Antibody design against UPF0146 protein B2G88_15775

The target is UPF0146 protein B2G88_15775 from Natronolimnobius baerhuensis: MINYLTRFEHVVEIGIGRRTDLAVTLENAGVSVVATDITQREVPAGVEFVEDDIVDPDLAVYADADAIYARNLPPELHRPALEVAREVDTAFYFTTLGGDQPTVPVERKTVQEGTLYVAHDGDEQST

The starting antibody Fv, numbered sequentially along each of its heavy and light chains: VH: EVQLVESGGGLVQPGRSLKLSCLASGSTFYGRPMKWIRQAPGKGLEWVASIKGSAKRIYYADTVKGRFTISRDNARNTLYLQMTSLRSEDTALYYCAANYPDFPSTLMHFWGPGTVVTVSS VL: EIVLTQSPTTMAASPGEKVTLNCLASSSRRNLTWYQQKSGASPKLWIYGTFFLDSGVPNRFSGSGSGTSYSLAISSMEAEDVATYYCLHRDRYNTSTFGAGTKLELK

Modelled complex:
Amino acid sequence: MINYLTRFEHVVEIGIGRRTDLAVTLENAGVSVVATDITQREVPAGVEFVEDDIVDPDLAVYADADAIYARNLPPELHRPALEVAREVDTAFYFTTLGGDQPTVPVERKTVQEGTLYVAHDGDEQST
Amino acid sequence: EVQLVESGGGLVQPGRSLKLSCLASGSTFYGRPMKWIRQAPGKGLEWVASIKGSAKRIYYADTVKGRFTISRDNARNTLYLQMTSLRSEDTALYYCAANYPDFPSTLMHFWGPGTVVTVSS
Amino acid sequence: EIVLTQSPTTMAASPGEKVTLNCLASSSRRNLTWYQQKSGASPKLWIYGTFFLDSGVPNRFSGSGSGTSYSLAISSMEAEDVATYYCLHRDRYNTSTFGAGTKLELK
Repeated sequence: MINYLTRFEHVVEIGIGRRTDLAVTLENAGVSVVATDITQREVPAGVEFVEDDIVDPDLAVYADADAIYARNLPPELHRPALEVAREVDTAFYFTTLGGDQPTVPVERKTVQEGTLYVAHDGDEQST
Repeated sequence: EVQLVESGGGLVQPGRSLKLSCLASGSTFYGRPMKWIRQAPGKGLEWVASIKGSAKRIYYADTVKGRFTISRDNARNTLYLQMTSLRSEDTALYYCAANYPDFPSTLMHFWGPGTVVTVSS
Repeated sequence: EIVLTQSPTTMAASPGEKVTLNCLASSSRRNLTWYQQKSGASPKLWIYGTFFLDSGVPNRFSGSGSGTSYSLAISSMEAEDVATYYCLHRDRYNTSTFGAGTKLELK
């Protein structure tokens, strides 16, 4: 995941939870990260946090990002997150937990930790 | 590859209006972030305005905000800059620029040759 | 708004000399982009993400920097490197700012 995100200048993480390691690594690599969650979270210095619900989003949180991404994204959030990405014209990257399958059209990338899904933003039904 | 050609420049009086066009060809225009950049004679580059592929996200430099309007017609592969209340300091060569879809929206991989706008009495 | 201060305003270098062009940001930034513009031509993307050369850029070019201080370097000046170089930054509100440029001439 990190190798695909480090080319961007600004990204938003959906549902950071308690795992801040990727956000910190991206910040150290020169990528500006805004982390979101439906619950207030403490984040390390250098990472910005905004409380937001991706199913009822404040689009201003996402509007200026180059990409949005999520780790272990629950299947019910795949479509809401894609809709936000489409509305703000950003790339959308995510991974799933366990055997969960994507519920939206994706391209699959093999990474060291499993499968990275790339949702197609703005494309016609090319898959 | 994308080829960009600007048009609509000319000599206009202060306070008047002018509309610039940028025609994209050689690949799809759809979904590409587009920008207007200007360069006054003997001066440096100045970003003017940006528009994302959906035309819902639009950004302006403070120097033109409220006077200029960027728009796009994806069916005609054309970017526009409507300029109003023109001032002498708007005199410049106006470039349009675009990027690859897989790169940050702020990178400008393709540039046109520009169209000259002269604002003078 | 970020101010980018490029120095020197003009520089001359002999063939084979090392060249360093500087861009100072008014506040700490993460990444910087460089553009090359030859006389009478449209600008070209040259370096992005502070360090990465765009396709077709000669390996004698490099980018460096962090925080407020950024540089474009040429390890060995060639006549084709004569151009004006602009640094560019985008803020978090998706507004872009160019530096005033450094004109590189052949000595």

All structures and binding outcomes here are computed predictions, not measurements.

Step 1. In the light R92→Y variant, predicted recognition of the target is poorer than in the starting design, our first parent. The arginine in CDR-L3 forms a salt bridge with target E48, on a strand. Tyrosine has no positive charge to offer that carboxylate, which may explain the loss, although the variant cannot be placed reliably on the target.

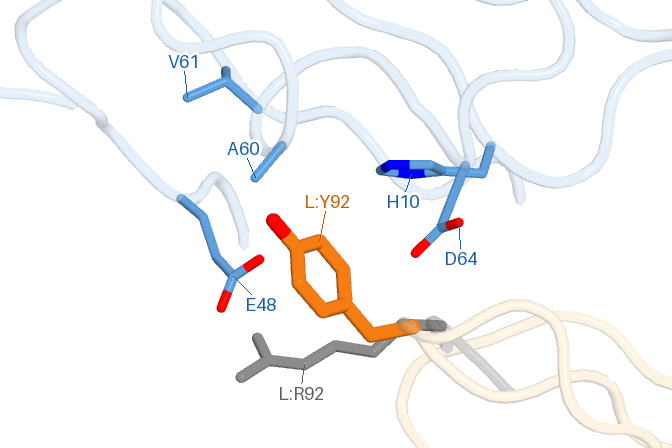
Light R92→Y near target H10, E48 and D64, with the old side chain gray, the new one orange and target residues blue. These views use one predicted model apiece and draw its polar contacts as dashes; the text goes by what most predictions agree on, which may be fewer bonds.

Step 2. Light R30→T on the binder: predicted binding is down against the parent. This CDR-L1 arginine pairs with target E27 and rests against target G30 and S32. The variant's binding position is uncertain, but a short, neutral threonine presumably supplies neither the reach nor the charge.

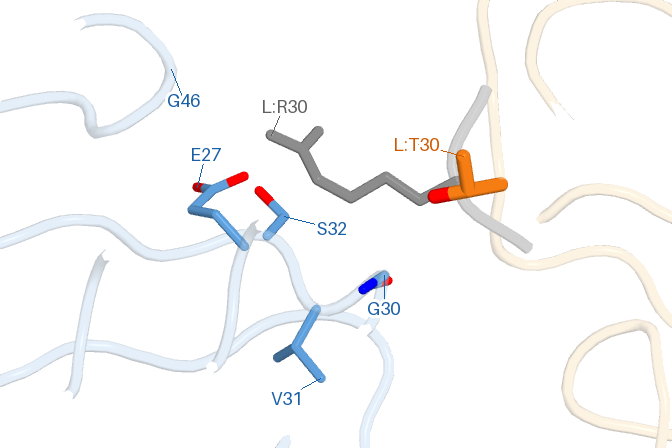
Light R30→T laid onto the parent's pose, with target E27, G30 and S32.

Step 3. Relative to the parent, heavy S54→H is predicted to bind worse. In CDR-H2, the serine hydrogen-bonds to target D89 through its backbone and its hydroxyl. An imidazole ring may be too bulky for this close arrangement, though there is no dependable model of the new complex to confirm it.

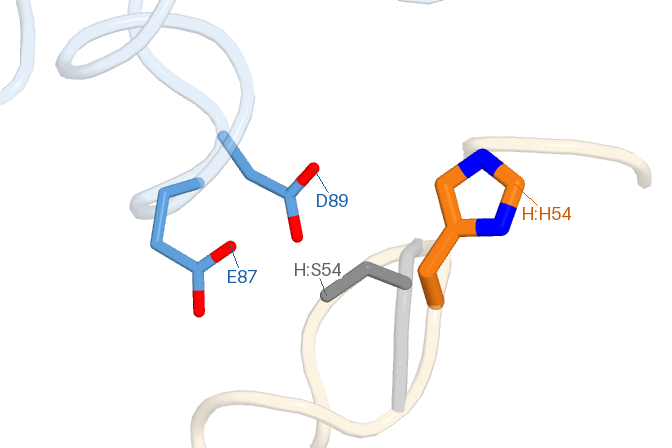
Heavy S54→H laid onto the parent's pose, with target E87 and D89.

Step 4. The modelled interaction of the heavy Y59→L variant loses strength against the parent. The CDR-H2 tyrosine donates a hydrogen bond to target D64, which leucine's hydrocarbon side chain cannot do. That is a plausible cause, but how the variant docks remains unresolved.

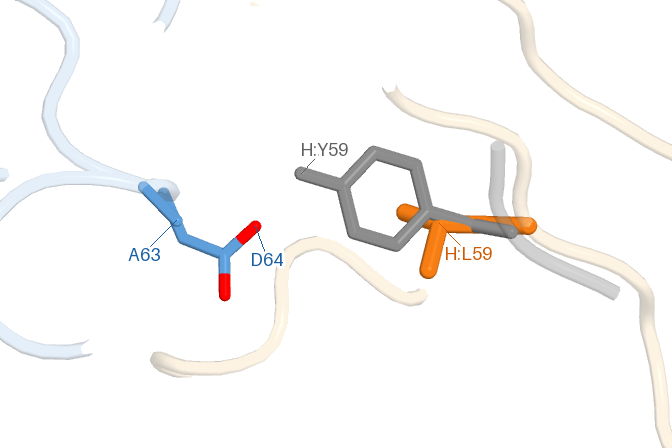
Heavy Y59→L beside target A63 and D64.

Step 5. In the heavy R57→Y variant, predicted recognition is far better. The CDR-H2 arginine lies against target A63 without forming a salt bridge, whereas tyrosine covers both A63 and V88. These nonpolar helix residues likely suit an aromatic ring better than a charged group. Elsewhere, heavy S105 gains backbone and side-chain hydrogen bonds to target D66, and light R30 bonds to the backbone of target G46. This variant becomes the parent.

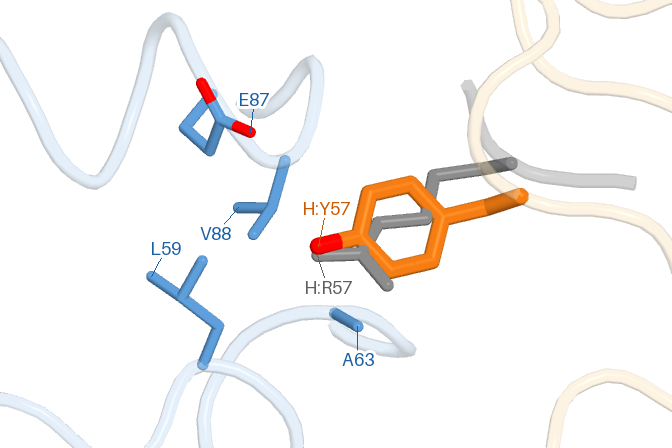
Heavy R57→Y among target L59, A63, E87 and V88.

Step 6. Heavy P101→I on the binder: expected binding falls below the parent's. Neither residue keeps a steady contact with the target, yet light R90 stops packing against target E9. The effect seems indirect. Proline restricts the backbone and may help hold CDR-H3 in shape.

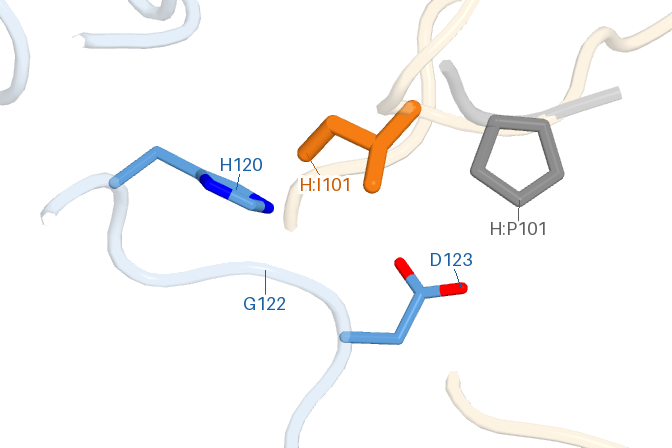
Heavy P101→I with target H120, G122 and D123.

Step 7. Compared with the parent, heavy P104→I is predicted to bind far worse. This CDR-H3 proline nestles against the target loop of R7, F8 and E9, while isoleucine only grazes F8. Heavy S105 loses its hydrogen bonds to target D66, and light R90 its packing on target E9, although the heavy G53 backbone gains a bond to target D89. The branched side chain may fit too poorly to let CDR-H3 settle.

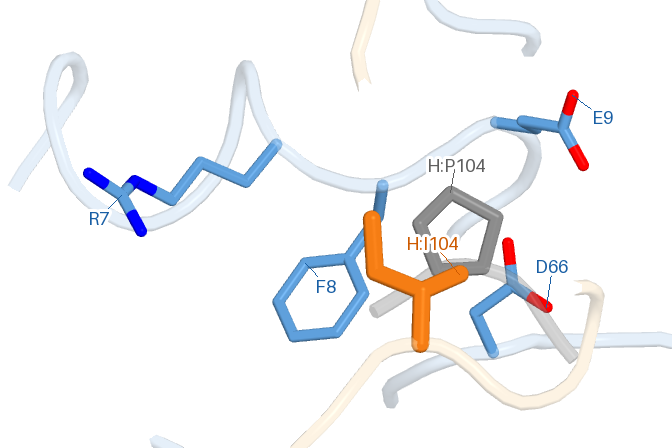
Heavy P104→I with target R7, F8, E9 and D66.

Step 8. The interaction made by the light N94→Q variant is predicted to be weaker than the parent's. The CDR-L3 asparagine packs against target D64. Glutamine keeps that contact and adds a hydrogen bond to the D64 backbone, but heavy K56 loses its packing on target E87, and light R30 its bond to target G46. The longer side chain may make its local gain at the expense of the overall fit.

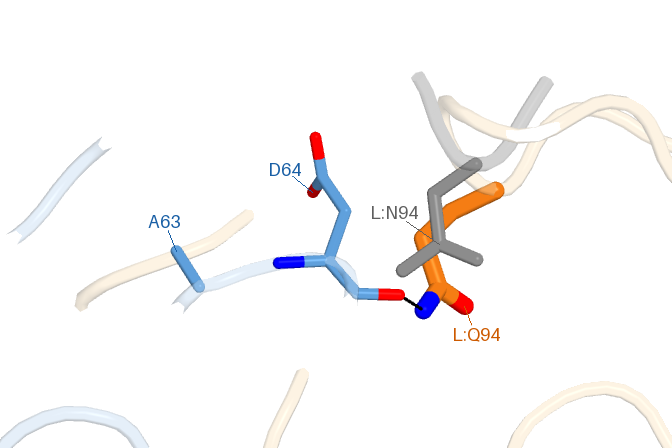
Light N94→Q beside target A63 and D64.

Step 9. In the heavy P104→H variant, computed recognition is poorer. Histidine stays against target F8 but gives up proline's contacts with target R7 and E9, and the heavy S105 backbone no longer bonds to target D66. A new salt bridge from heavy R32 to target D123 and packing of light N31 on target G30 do not compensate. As with isoleucine, the side chain seems too large for the site.

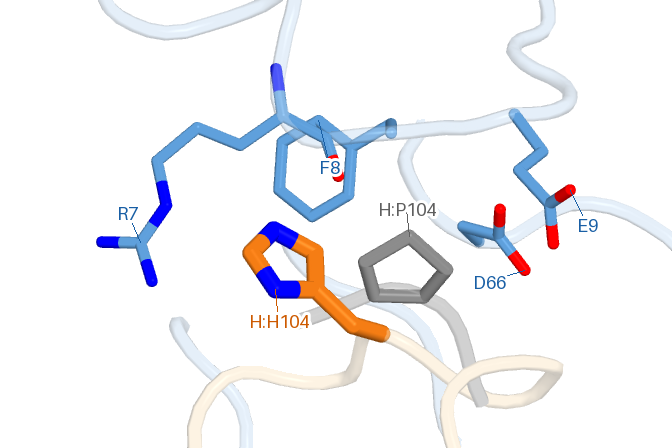
Heavy P104→H with target R7, F8, E9 and D66.

Step 10. Light Y93→L on the binder: predicted binding drops relative to the parent. Tyrosine and leucine alike only brush target D64 from CDR-L3, and heavy D102 even gains a hydrogen bond to the target's own Y93. The contacts do not explain this result.

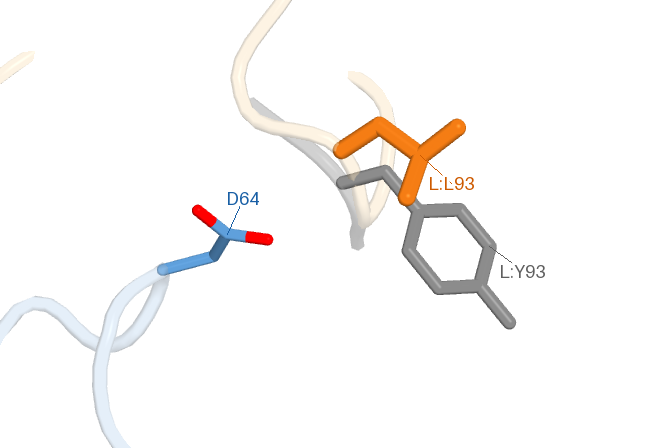
Light Y93→L near target D64.

Step 11. Relative to the parent, light N31→F is expected to bind worse. The CDR-L1 asparagine hydrogen-bonds to the backbone of target G30, whereas phenylalanine packs against target E9, G30 and V31. The heavy G53 backbone gains a bond to target D89, but heavy T106 loses its hydrogen bond to target E9, and light R90 and R92 lose packing on target E9 and H10, respectively. The ring appears to disturb a polar network that is worth more than the added packing.

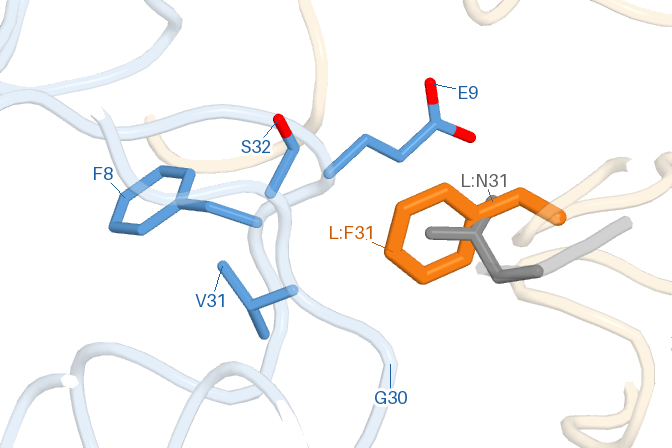
Light N31→F with target F8, E9, G30, V31 and S32.

Step 12. The modelled interaction of the light N94→Y variant is much weaker than the parent's. Asparagine sits against target D64, but with tyrosine no trustworthy binding position emerges. Taken with step 8, this suggests that there is little room for a larger side chain here.

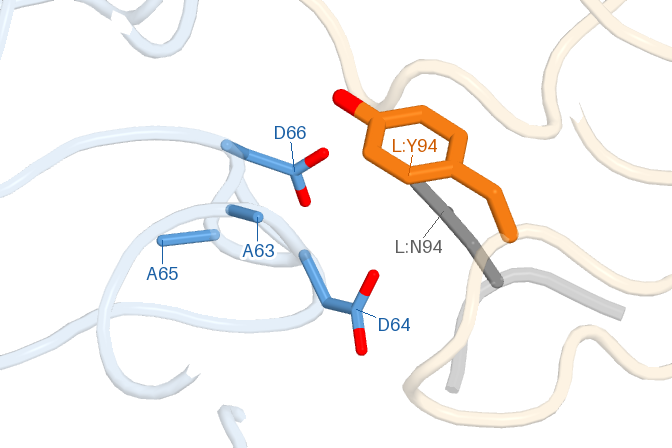
Light N94→Y beside the target segment from A63 to D66.

Step 13. In the heavy F103→E variant, predicted recognition is better. The CDR-H3 phenylalanine merely skims target F8, and glutamate is likewise only in light contact with target R7, F8 and D66. Around it, heavy T106 now packs on target E9, and light N31 gains hydrogen bonds to the backbone of target F8 and, through its own backbone, to that of G30. Lost are the packing of heavy P104 on target R7, that of light R30 on target S32, and the side-chain bond from heavy S105 to target D66. Glutamate may suit the neighborhood of R7 better than a poorly buried ring, but no salt bridge appears, so the benefit could be indirect. This variant is the new parent.

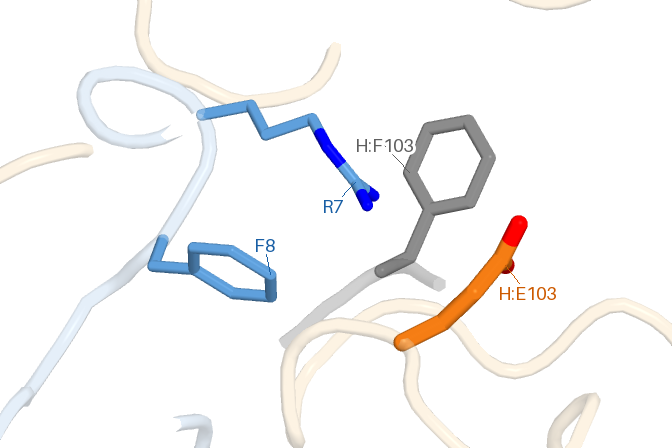
Heavy F103→E near target R7 and F8.

Step 14. Heavy P104→D on the binder: expected binding is far below the parent's. Proline here packs against target F8 and E9, while the aspartate variant has no reliable docked structure. Aspartate is fairly small, so charge is the likelier problem: it would sit near target E9 and D66, and next to the newly introduced heavy E103.

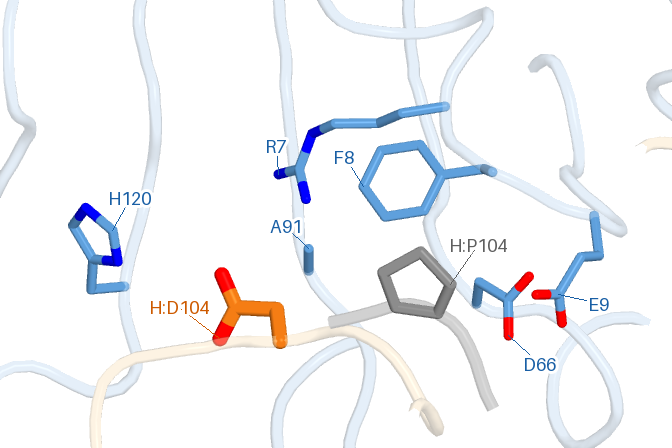
Heavy P104→D laid onto the parent's pose, with target R7, F8, E9 and D66.

Step 15. Compared with the parent, heavy P104→A is predicted to bind better. Alanine preserves the packing on target F8 and E9. Heavy D102 gains a salt bridge with target R86, and framework residue light Y48 a hydrogen bond to target R7, while light R92 loses its packing on target E48. The four substitutions at heavy 104, though made on two different parents, suggest a site for a compact, uncharged residue. Alanine may also let the loop adjust more freely than proline does. This variant becomes the parent.

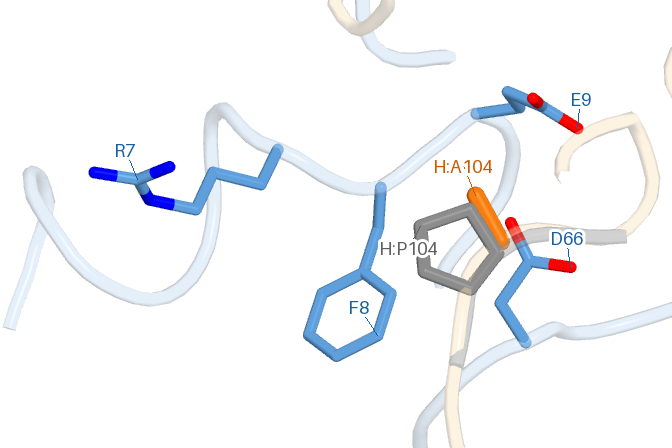
Heavy P104→A with target R7, F8, E9 and D66.

Step 16. The interaction made by the heavy S105→G variant is predicted to lose much of the parent's strength. The backbone of this CDR-H3 serine hydrogen-bonds to target E9 and D66. Glycine makes only glancing contact with target F8 and D66, and the antibody shifts on the target. Heavy D102 leaves target R86 and A91, and heavy Y59 loses its bond to the target A63 backbone. New contacts, including a salt bridge from heavy E103 to target R7, do not make up for this. Glycine has the same backbone bonding groups as serine, so its greater flexibility may be what undoes the arrangement.

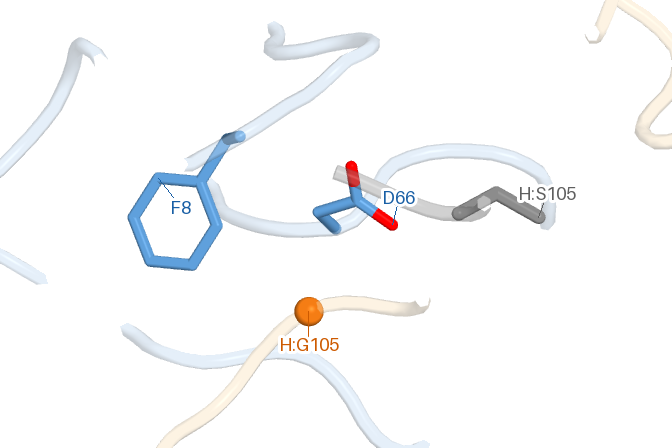
Heavy S105→G with target F8 and D66, the parent laid onto the new pose.

Step 17. In the heavy P33→H variant, computed recognition is far poorer. The CDR-H1 proline has no persistent target contact, and histidine just reaches target D89. Heavy D102 again loses target R86 and A91, and the heavy S105 backbone loses target E9. This happens despite new bonds from heavy K52, E103 and S105 to the target's A65 backbone, R7 and D66, respectively. The larger residue may displace neighboring CDR-H3.

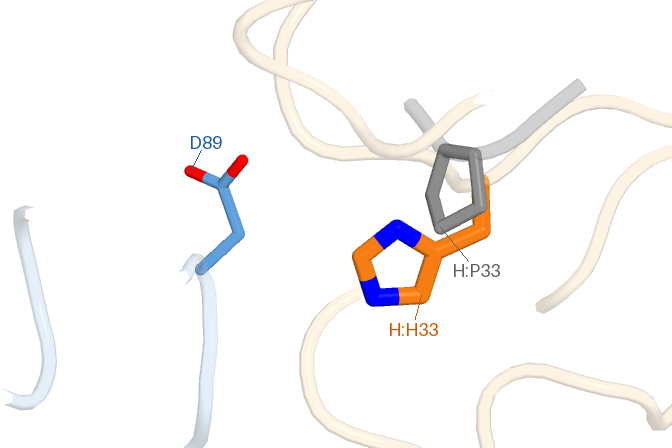
Heavy P33→H near target D89.

The best design overall is the step 15 variant, which carries heavy R57→Y, F103→E and P104→A and is predicted to bind far better than the start, with a confidently modelled interface: VH: EVQLVESGGGLVQPGRSLKLSCLASGSTFYGRPMKWIRQAPGKGLEWVASIKGSAKYIYYADTVKGRFTISRDNARNTLYLQMTSLRSEDTALYYCAANYPDEASTLMHFWGPGTVVTVSS VL: EIVLTQSPTTMAASPGEKVTLNCLASSSRRNLTWYQQKSGASPKLWIYGTFFLDSGVPNRFSGSGSGTSYSLAISSMEAEDVATYYCLHRDRYNTSTFGAGTKLELK

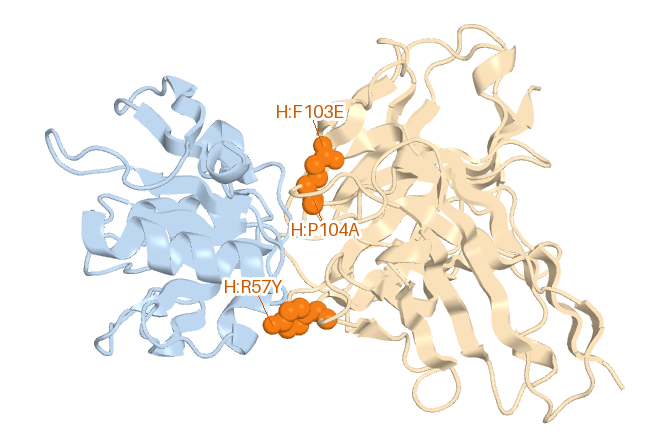
The final complex, with the target pale blue, the binder pale orange and side chains that differ from the start as orange spheres.

What does this target want from a binder? The predictions favor charged and hydrogen-bonding partners for its largely acidic surface, with an aromatic ring at heavy 57 over the nonpolar patch of target A63 and V88. Beside that ring, they favor a small serine at heavy 54 for target D89 and a tyrosine at heavy 59 for target D64. In the light chain, they favor arginine at 30 and 92, the latter paired with target E48, and compact asparagines at 31 and 94.

In CDR-H3, the favored combination is glutamate at heavy 103, alanine at heavy 104 against target F8 and E9, and serine at heavy 105, whose backbone bonds to target E9 and D66. Other positions also carry the modelled interface but were never varied. Heavy K52 bonds to the backbone of target A63 and V88, and heavy T106 to target E9. Salt bridges join heavy K56 to target E87, heavy D102 to target R86, and light R90 to target E9 and D66.

The predictions argue against bulk or negative charge at heavy 104, glycine at heavy 105, and larger side chains at heavy 54, light 31 or light 94. They also favor keeping heavy P33, heavy P101 and light Y93, even though these make little or no contact with the target.